# Fitting a nanobody to an ADP ribosyltransferase domain

Aromatic rings lie among acidic and polar groups at this site on a Lactobacillus ADP ribosyltransferase domain-containing protein. A binder faces the problem of covering those rings without stranding polar groups that need water or another partner. All structures and binding effects here come from computation, not laboratory measurement.

Target sequence: MAISKYTSSDSYKINAALRHGEELDDDMKNLQYYLDSALTKLPKYDGDKPLQRDYFFTPDGAMEFMQQFTDGDEFMDKAYISSSKGHYGEGTEQVHVTIVKSETGRDISKYNSDEKEVLFARNTKFRVSNIKLGDDDIWYMDWSEIVE

Starting nanobody: QVQLQESGGGTVQPGGSLKLSCSAAPEITSNIYDIGWFRQAPGQEREFVAGIIFYNDRPYYADSVKGRFTISRDNAMNAVYLQMNSVKAEDTAVYYCAARFTGSTLSGPRGYDYWGQGTQVTVSS

Modelled complex:
């Protein structure tokens, strides 16, 4: 239920609120509670292939977004991070992230066929590397999960 | 509250043409990265048809409709159009427009934040 609700239409609202430190309404509080619980019980992604995360920004938006990252830095996202076992974007994205190491990502692809999704819980930390602007005008970087 | 509204669906003969429209509420248009058209036939998964990126008006298409369908945008009317030409029986479906906001991280239907109610297209001889 919670994972299906997250993967249908609610991910944007809860993730925006979490990233901005906003108070969740009762529906989103219930989603957070049950989603956090469900993620501890699901199988971890254990495949050898990196995960992909694309951002659909304007070029200026991508440039502004990339300002927060420096090669070798660590960051923590307060929200859930969606990623994919598959490839998409096909040149429509402006930032392409390769998650080269997943320690705690959970495979949720069976709950919504619209996405081959691996989901990271709130407050997951990553180290950033290999930041570059490609000849195709797409920003690239690698994320490696840090487990404490 | 209605954020996206499709219109223009109906019955068309094979080989014919039909034009679909998607109007977006003014309050969401500044945040839109793209509007895409998706379709769903009974018993099938929702599939991507065509999309248009707002910041540069670049269209992009599923292989199954390339050369037959054209997507376009009218900024003044906050509208996106899908011109369907040379239609085939397999184009019969409910057609949805959907809006993806800048900063989205998903490319499939799950990455689209707002969906219209759908408009039926039936290709029948």
């Amino acid at each position: 239920m919670a994972i299906s609700k997250y993967t249908s239409s609610d991910s944007y609202k809860i993730n925006a609120a979490l990233r901005h430190g906003e108070e969740l309404d009762d529906d989103m509080k219930n989603l957070q509670y049950y989603l956090d619980s469900a993620l501890t019980k699901l199988p971890k992604y254990d495949g050898d292939k990196p995960l992909q995360r694309d951002y659909f920004f304007t070029p200026d938006g991508a440039m502004e977004f990339m300002q927060q990252f420096t090669d070798g830095d660590e960051f923590m996202d307060k929200a859930y991070i969606s990623s994919s076992k598959g490839h998409y974007g096909e040149g429509t994205e402006q930032v392409h992230v390769t998650i080269v190491k997943s320690e705690t990502g959970r495979d949720i692809s069976k709950y919504n066929s619209d996405e081959k999704e691996v989901l990271f819980a709130r407050n997951t930390k990553f180290r950033v590397s290999n930041i570059k602007l490609g000849d195709d005008d797409i920003w690239y970087m690698d994320w490696s999960e840090i487990v404490e | 509250q209605v954020q996206l509204q499709e219109s223009g669906g109906g019955t068309v003969q094979p080989g014919g043409s039909l034009k679909l429209s998607c109007s977006a509420a003014p309050e969401i248009t500044s945040n839109i990265y793209d509007i895409g058209w998706f379709r769903q036939a009974p018993g099938q998964e929702r599939e991507f048809v065509a999309g248009i990126i707002f910041y540069n008006d670049r269209p992009y298409y599923a292989d199954s409709v390339k050369g037959r369908f054209t997507i376009s945008r009218d900024n003044a009317m906050n509208a996106v159009y899908l011109q369907m030409n040379s239609v085939k029986a397999e184009d019969t479906a409910v057609y949805y427009c959907a809006a993806r906001f800048t900063g989205s991280t998903l490319s499939g239907p799950r990455g689209y934040d707002y969906w219209g109610q759908g408009t039926q297209v039936t290709v029948s001889s």

Numbering is sequential along each chain, rather than by an antibody scheme. Each round alters the template, the best design so far. Substitutions are always in the binder, and all but one lie in its CDR3 loop.

## Round 1

Problem. Binder Tyr55, in CDR2, packs against target Thr58 and Pro59 and hydrogen-bonds to Gln94. Binder Arg110 touches target Thr7, hydrogen-bonds to Ser11 and forms a salt bridge with Glu117. Are tryptophan in place of Tyr55 and lysine in place of Arg110 predicted to harm or help?

Solution. They are very harmful, leaving no reliable binding pose. Tryptophan adds bulk and lysine offers fewer hydrogen bonds, so either could be responsible.

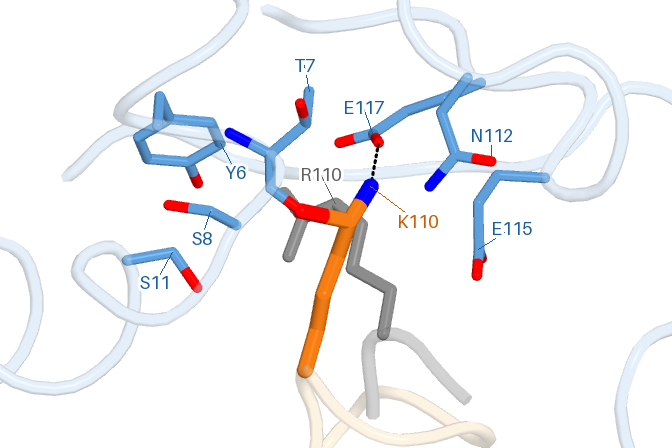
Lysine (orange) replaces Arg110 (gray) near target Thr7, Ser11 and Glu117 (blue). In every panel, a dashed line is a polar contact in that particular model; the description keeps to bonds found in a majority of the models.

## Round 2

Problem. Is leucine in place of Arg110, the partner of target Ser11 and Glu117, a predicted improvement?

Solution. No, it is a large step backward, with no trustworthy pose. Leucine can supply neither hydrogen bond nor salt bridge, which probably explains the loss.

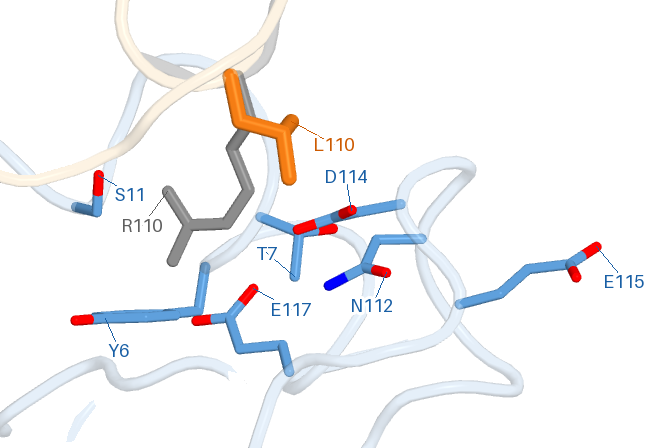
Leucine replaces Arg110 near target Ser11 and Glu117.

## Round 3

Problem. Binder Thr102 hydrogen-bonds to target Phe56's backbone, while binder Asp113 grazes target Tyr12. With leucine in place of Thr102 and alanine in place of Asp113, is the target predicted to be held more firmly?

Solution. Yes, more firmly, and this becomes the template. Leu102 packs against target Phe57, and Ala113 against Tyr12. Binder Leu106 gains a backbone hydrogen bond with target Asp54, and binder Arg46 a salt bridge with Asp114, although CDR2 loses hydrogen bonds to target Gln94 and Gly91. Nonpolar groups plausibly suit both rings, but the credit cannot be divided.

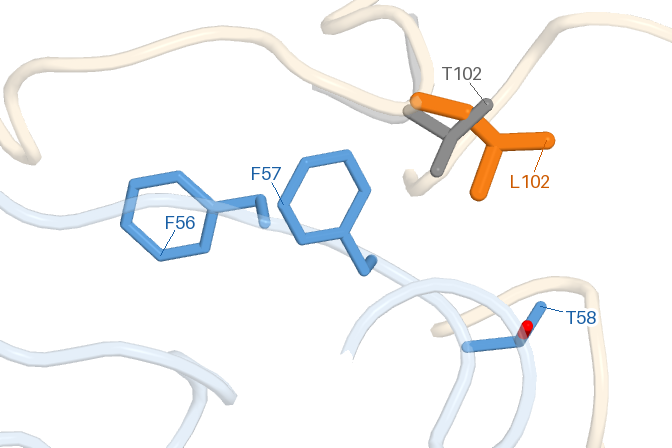
Leucine replaces Thr102 near target Phe56 and Phe57.

## Round 4

Problem. Binder Thr105 rests against target Arg53, Asp54 and Tyr55. Is valine in place of Thr105 predicted to harm or help?

Solution. It helps, and joins the template. Val105 keeps the Arg53 and Tyr55 contacts, and its backbone hydrogen-bonds to target Tyr12. Swapping a hydroxyl for a methyl preserves the shape and probably suits the nonpolar parts of these neighbors.

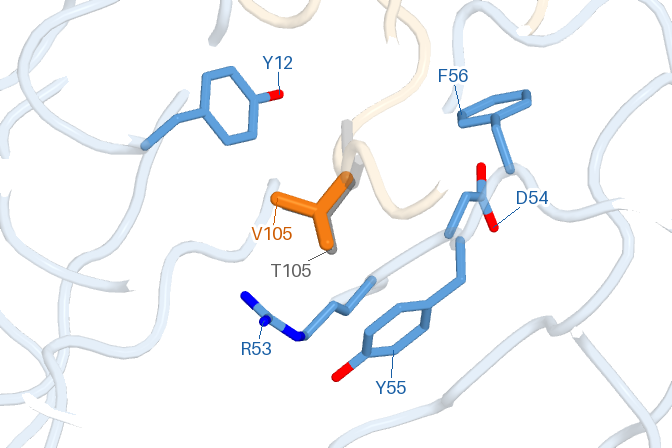
Valine replaces Thr105 near target Tyr12, Arg53 and Tyr55.

## Round 5

Problem. Binder Val105 contacts target Tyr12, Arg53 and Tyr55. Binder Leu106 packs against target Ser82, Ser83 and Glu115 and bonds backbone to backbone with Asp54. Are threonine in place of Val105 and arginine in place of Leu106 a predicted improvement?

Solution. No, a step backward. Arg106 touches target Tyr6, hydrogen-bonds to Ser82 and forms a salt bridge with Glu117, but both positions lose their backbone hydrogen bonds. Threonine was already the poorer choice in round 4, so arginine's own effect is unclear.

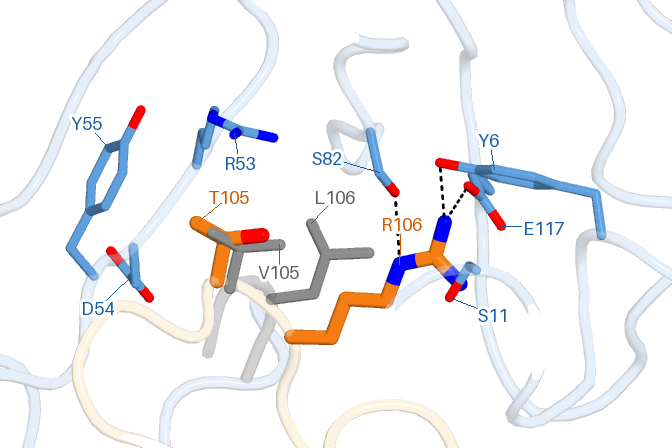
Threonine replaces Val105 and arginine replaces Leu106 near target Tyr55, Ser82 and Glu117.

## Round 6

Problem. Binder Leu106 lies against target Ser82, Ser83 and Glu115, and binder Gly111's backbone hydrogen-bonds to target Tyr12. Do tyrosine in place of Leu106 and methionine in place of Gly111 give firmer predicted binding?

Solution. No, far weaker, and the complex cannot be modelled with confidence. Both add bulk, and either might crowd the loop.

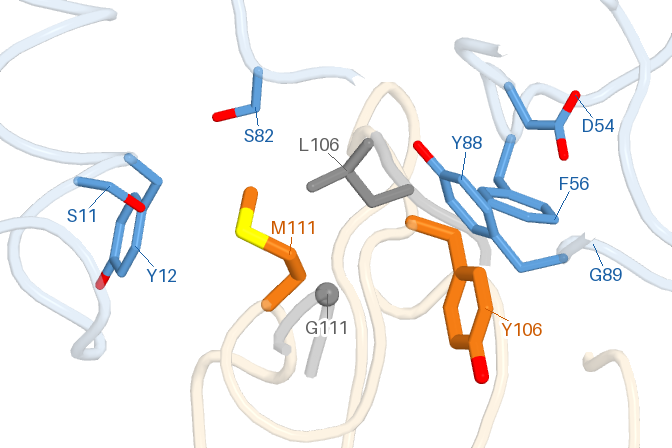
Tyrosine replaces Leu106 and methionine replaces Gly111 near target Tyr12, Asp54 and Ser82.

## Round 7

Problem. Binder Arg100 packs against target Phe56. Is tyrosine in place of Arg100 predicted to harm or help?

Solution. It does considerable harm. Tyr100 still meets Phe56, but contacts shift elsewhere: binder Phe101 gains target Tyr12, while binder Tyr33, Arg46 and Phe48 lose links to target Thr92, Asp114 and Glu90, respectively. The local contact does not explain the drop.

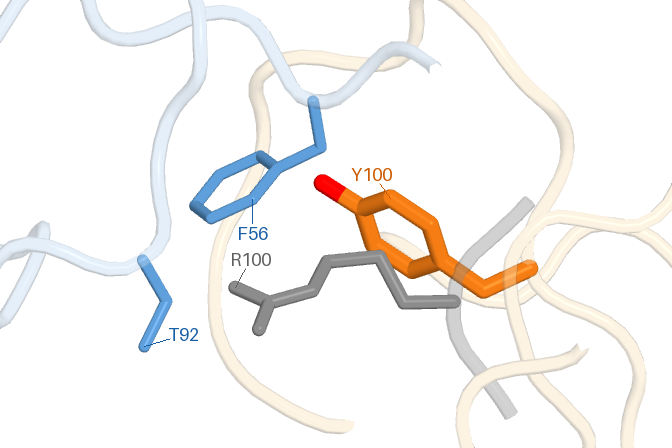
Tyrosine replaces Arg100 near target Phe56 and Thr92.

## Round 8

Problem. Binder Ser107 touches target Tyr88 and hydrogen-bonds to the backbone of Tyr88 and Gly89. Is glutamine in place of Ser107 a predicted improvement?

Solution. Yes, and it is carried forward. Gln107 hydrogen-bonds to target Asp54 and Glu93 instead, and packs against Asp54, Phe56, Tyr88 and Gly89. The longer side chain seems to fill more space while bringing its amide to acids beyond serine's reach.

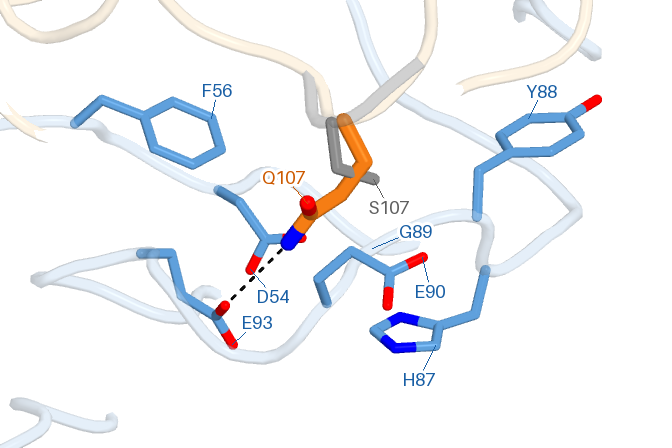
Glutamine replaces Ser107 near target Asp54, Phe56, Tyr88 and Glu93.

## Round 9

Problem. Binder Val105 packs against target Arg53 and Tyr55, its backbone bonded to Tyr12. Does proline in place of Val105 give firmer predicted binding?

Solution. No, much weaker. Pro105 keeps the packing but loses the hydrogen bond. Binder Arg110 gains hydrogen bonds, while binder Gly108 loses its bond to target Glu115. Proline restricts the backbone and lacks an amide hydrogen, so it may distort the loop.

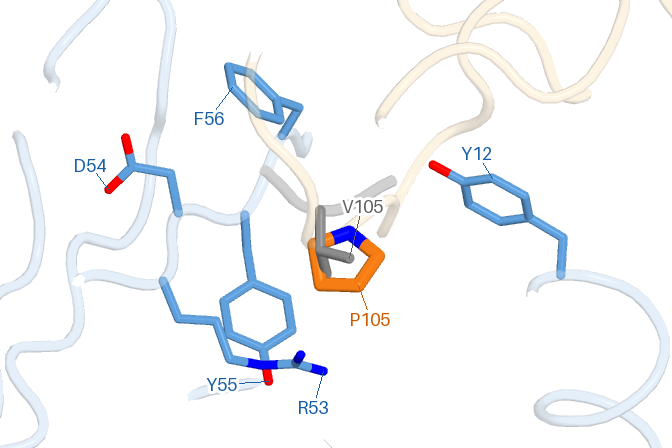
Proline replaces Val105 near target Tyr12, Arg53 and Tyr55.

## Round 10

Problem. Binder Pro109 touches target Asp114. Binder Arg110 now packs against target Thr7, Asp114 and Glu115 and bonds with Ser11, Ser82 and Glu117. Are arginine in place of Pro109 and glycine in place of Arg110 predicted to harm or help?

Solution. They harm greatly. The binder shifts, with Arg109 only brushing target Thr7 and Gly110 hardly reaching Phe56. An arginine next door apparently cannot rebuild the polar network, though losing proline's rigidity may also matter.

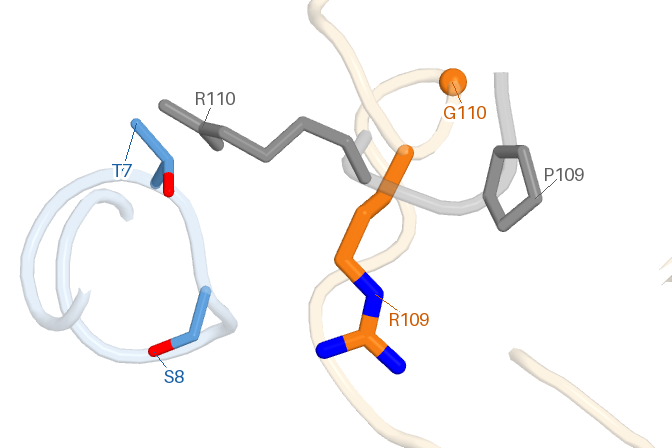
Arginine replaces Pro109 and glycine replaces Arg110 near target Thr7 and Ser8, with the old binder overlaid on the new pose.

## Round 11

Problem. Is leucine in place of Val105, which sits against target Arg53 and Tyr55, a predicted improvement?

Solution. No, a major setback, with no credible pose. Leucine is longer and branches farther from the backbone, suggesting that shape matters here as well as nonpolar character.

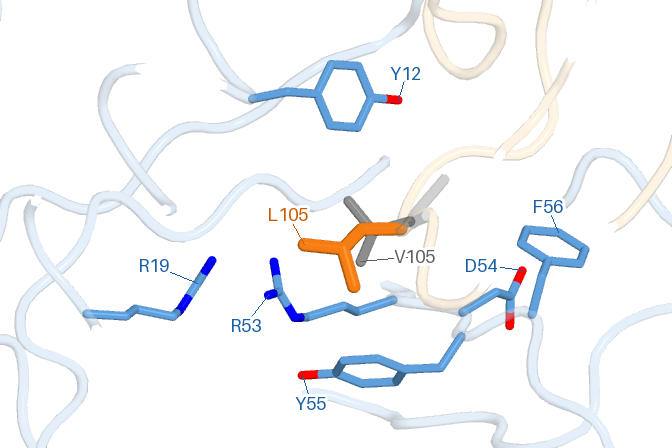
Leucine replaces Val105 near target Arg53 and Tyr55.

## Round 12

Problem. Binder Leu102 packs against target Phe57. Does glycine in place of Leu102 give firmer predicted binding?

Solution. No, far weaker, and the binder's placement becomes uncertain. Glycine probably both uncovers the ring and loosens the loop.

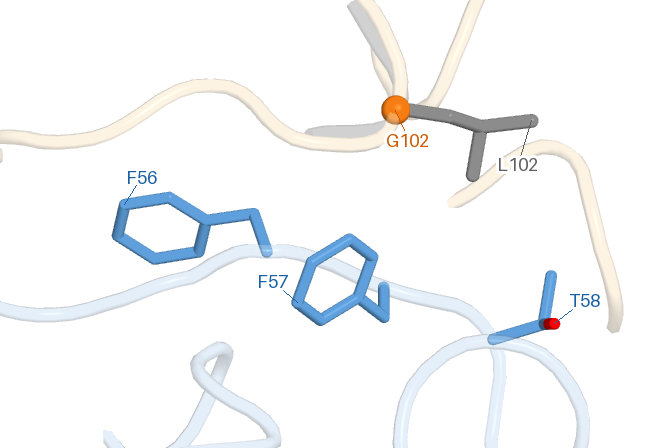
Glycine replaces Leu102 near target Phe56 and Phe57.

## Round 13

Problem. Is tyrosine in place of Arg110, which bonds with target Ser11, Ser82 and Glu117, predicted to harm or help?

Solution. It is very harmful. The pose moves, and Tyr110 merely packs against target Asp114. A neutral ring with a hydroxyl seems unable to replace arginine's charge and spread of hydrogen-bond donors.

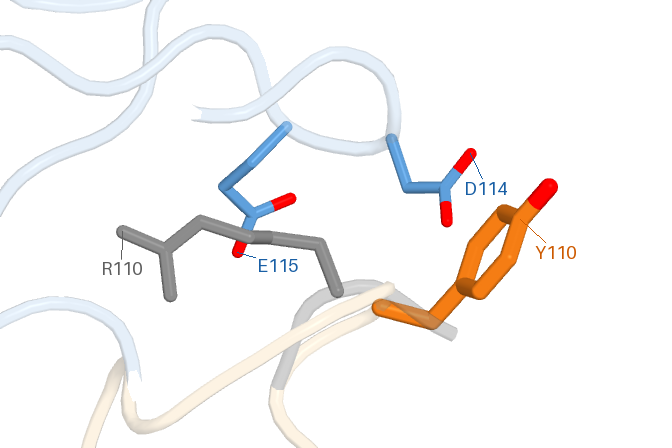
Tyrosine replaces Arg110 near target Asp114 and Glu115, with the old binder overlaid on the new pose.

## Round 14

Problem. Binder Arg100 still touches target Phe56. With Gln107 now in the template, is tyrosine in place of Arg100 a predicted improvement?

Solution. No, again a large step backward. Tyr100 keeps the Phe56 contact, but binder Phe48 and Tyr60 leave target Glu90, and binder Ile53 leaves Thr92. Arginine may help seat the binder against that acidic loop.

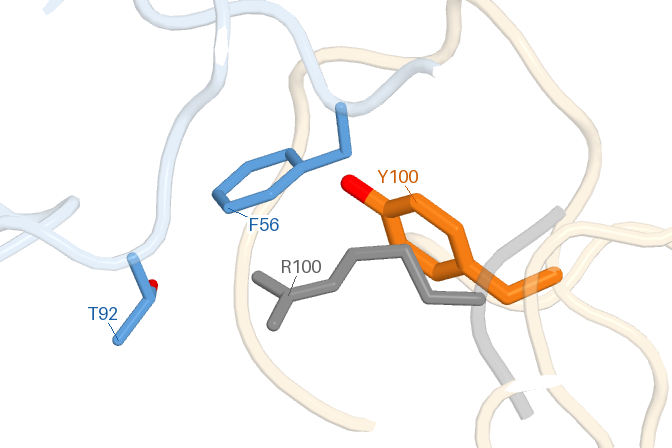
Tyrosine replaces Arg100 in the Gln107 template, near target Phe56 and Thr92.

## Round 15

Problem. Does valine in place of Arg100, beside target Phe56, give firmer predicted binding?

Solution. No, much weaker, and no dependable pose emerges. With tyrosine also disfavored, arginine's flexible reach or charge may be what counts.

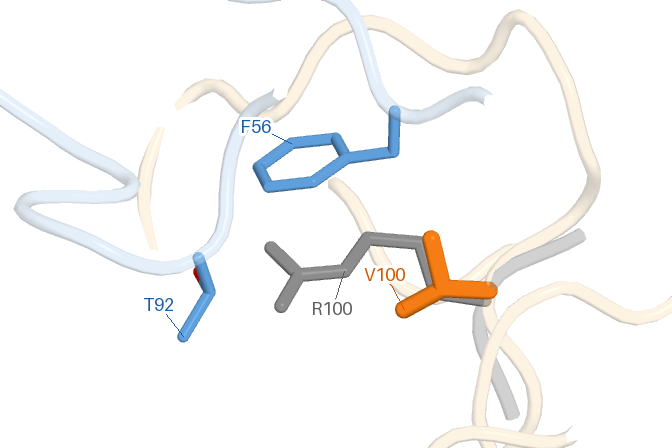
Valine replaces Arg100 near target Phe56 and Thr92.

## Round 16

Problem. Binder Val105 contacts target Tyr12, Arg53 and Tyr55, and binder Arg110 bonds with target Ser11, Ser82 and Glu117. Are isoleucine in place of Val105 and glutamine in place of Arg110 predicted to harm or help?

Solution. They do great harm, leaving the pose unresolved. Isoleucine may be too large, and glutamine cannot form a salt bridge, but neither is tested alone.

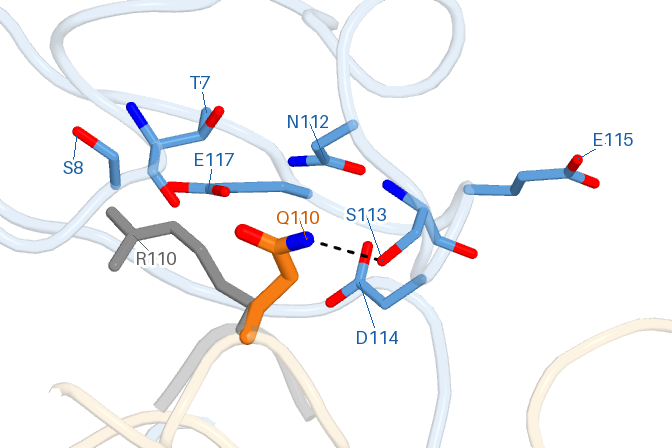
Glutamine replaces Arg110 near target Thr7, Glu115 and Glu117.

## What this target wants

The best design is the round 8 template, carrying Leu102, Val105, Gln107 and Ala113. It is predicted to bind far better than the start, with a confidently modelled interface.

Final sequence: QVQLQESGGGTVQPGGSLKLSCSAAPEITSNIYDIGWFRQAPGQEREFVAGIIFYNDRPYYADSVKGRFTISRDNAMNAVYLQMNSVKAEDTAVYYCAARFLGSVLQGPRGYAYWGQGTQVTVSS

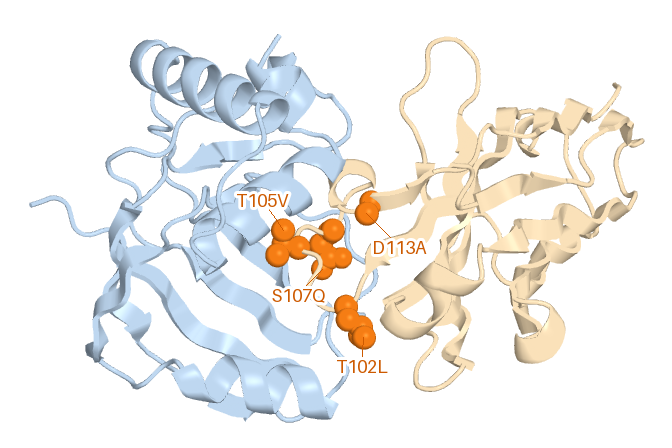
The final complex shows the target in pale blue, the binder in pale orange and the changed side chains as orange spheres.

CDR3 carries most of the interface. Binder Gly103 and Ser104 bond backbone to backbone with target Phe56, as Leu106 does with Asp54. Outside this loop, binder Tyr33, Phe48, Ile53, Tyr55 and Tyr60 cover target Phe56 through Pro59, Glu90 and Thr92.

The predictions favor arginine at binder position 110 for target Ser11, Ser82 and Glu117, arginine at 100 beside Phe56, and glutamine at 107 for Asp54 and Glu93. They favor compact, nonpolar valine at 105 against target Arg53 and Tyr55, and the pairing of leucine at 102 with alanine at 113 against Phe57 and Tyr12. They argue against replacing either arginine, putting glycine at 102, putting proline or a larger side chain at 105, and enlarging 106 and 111 together.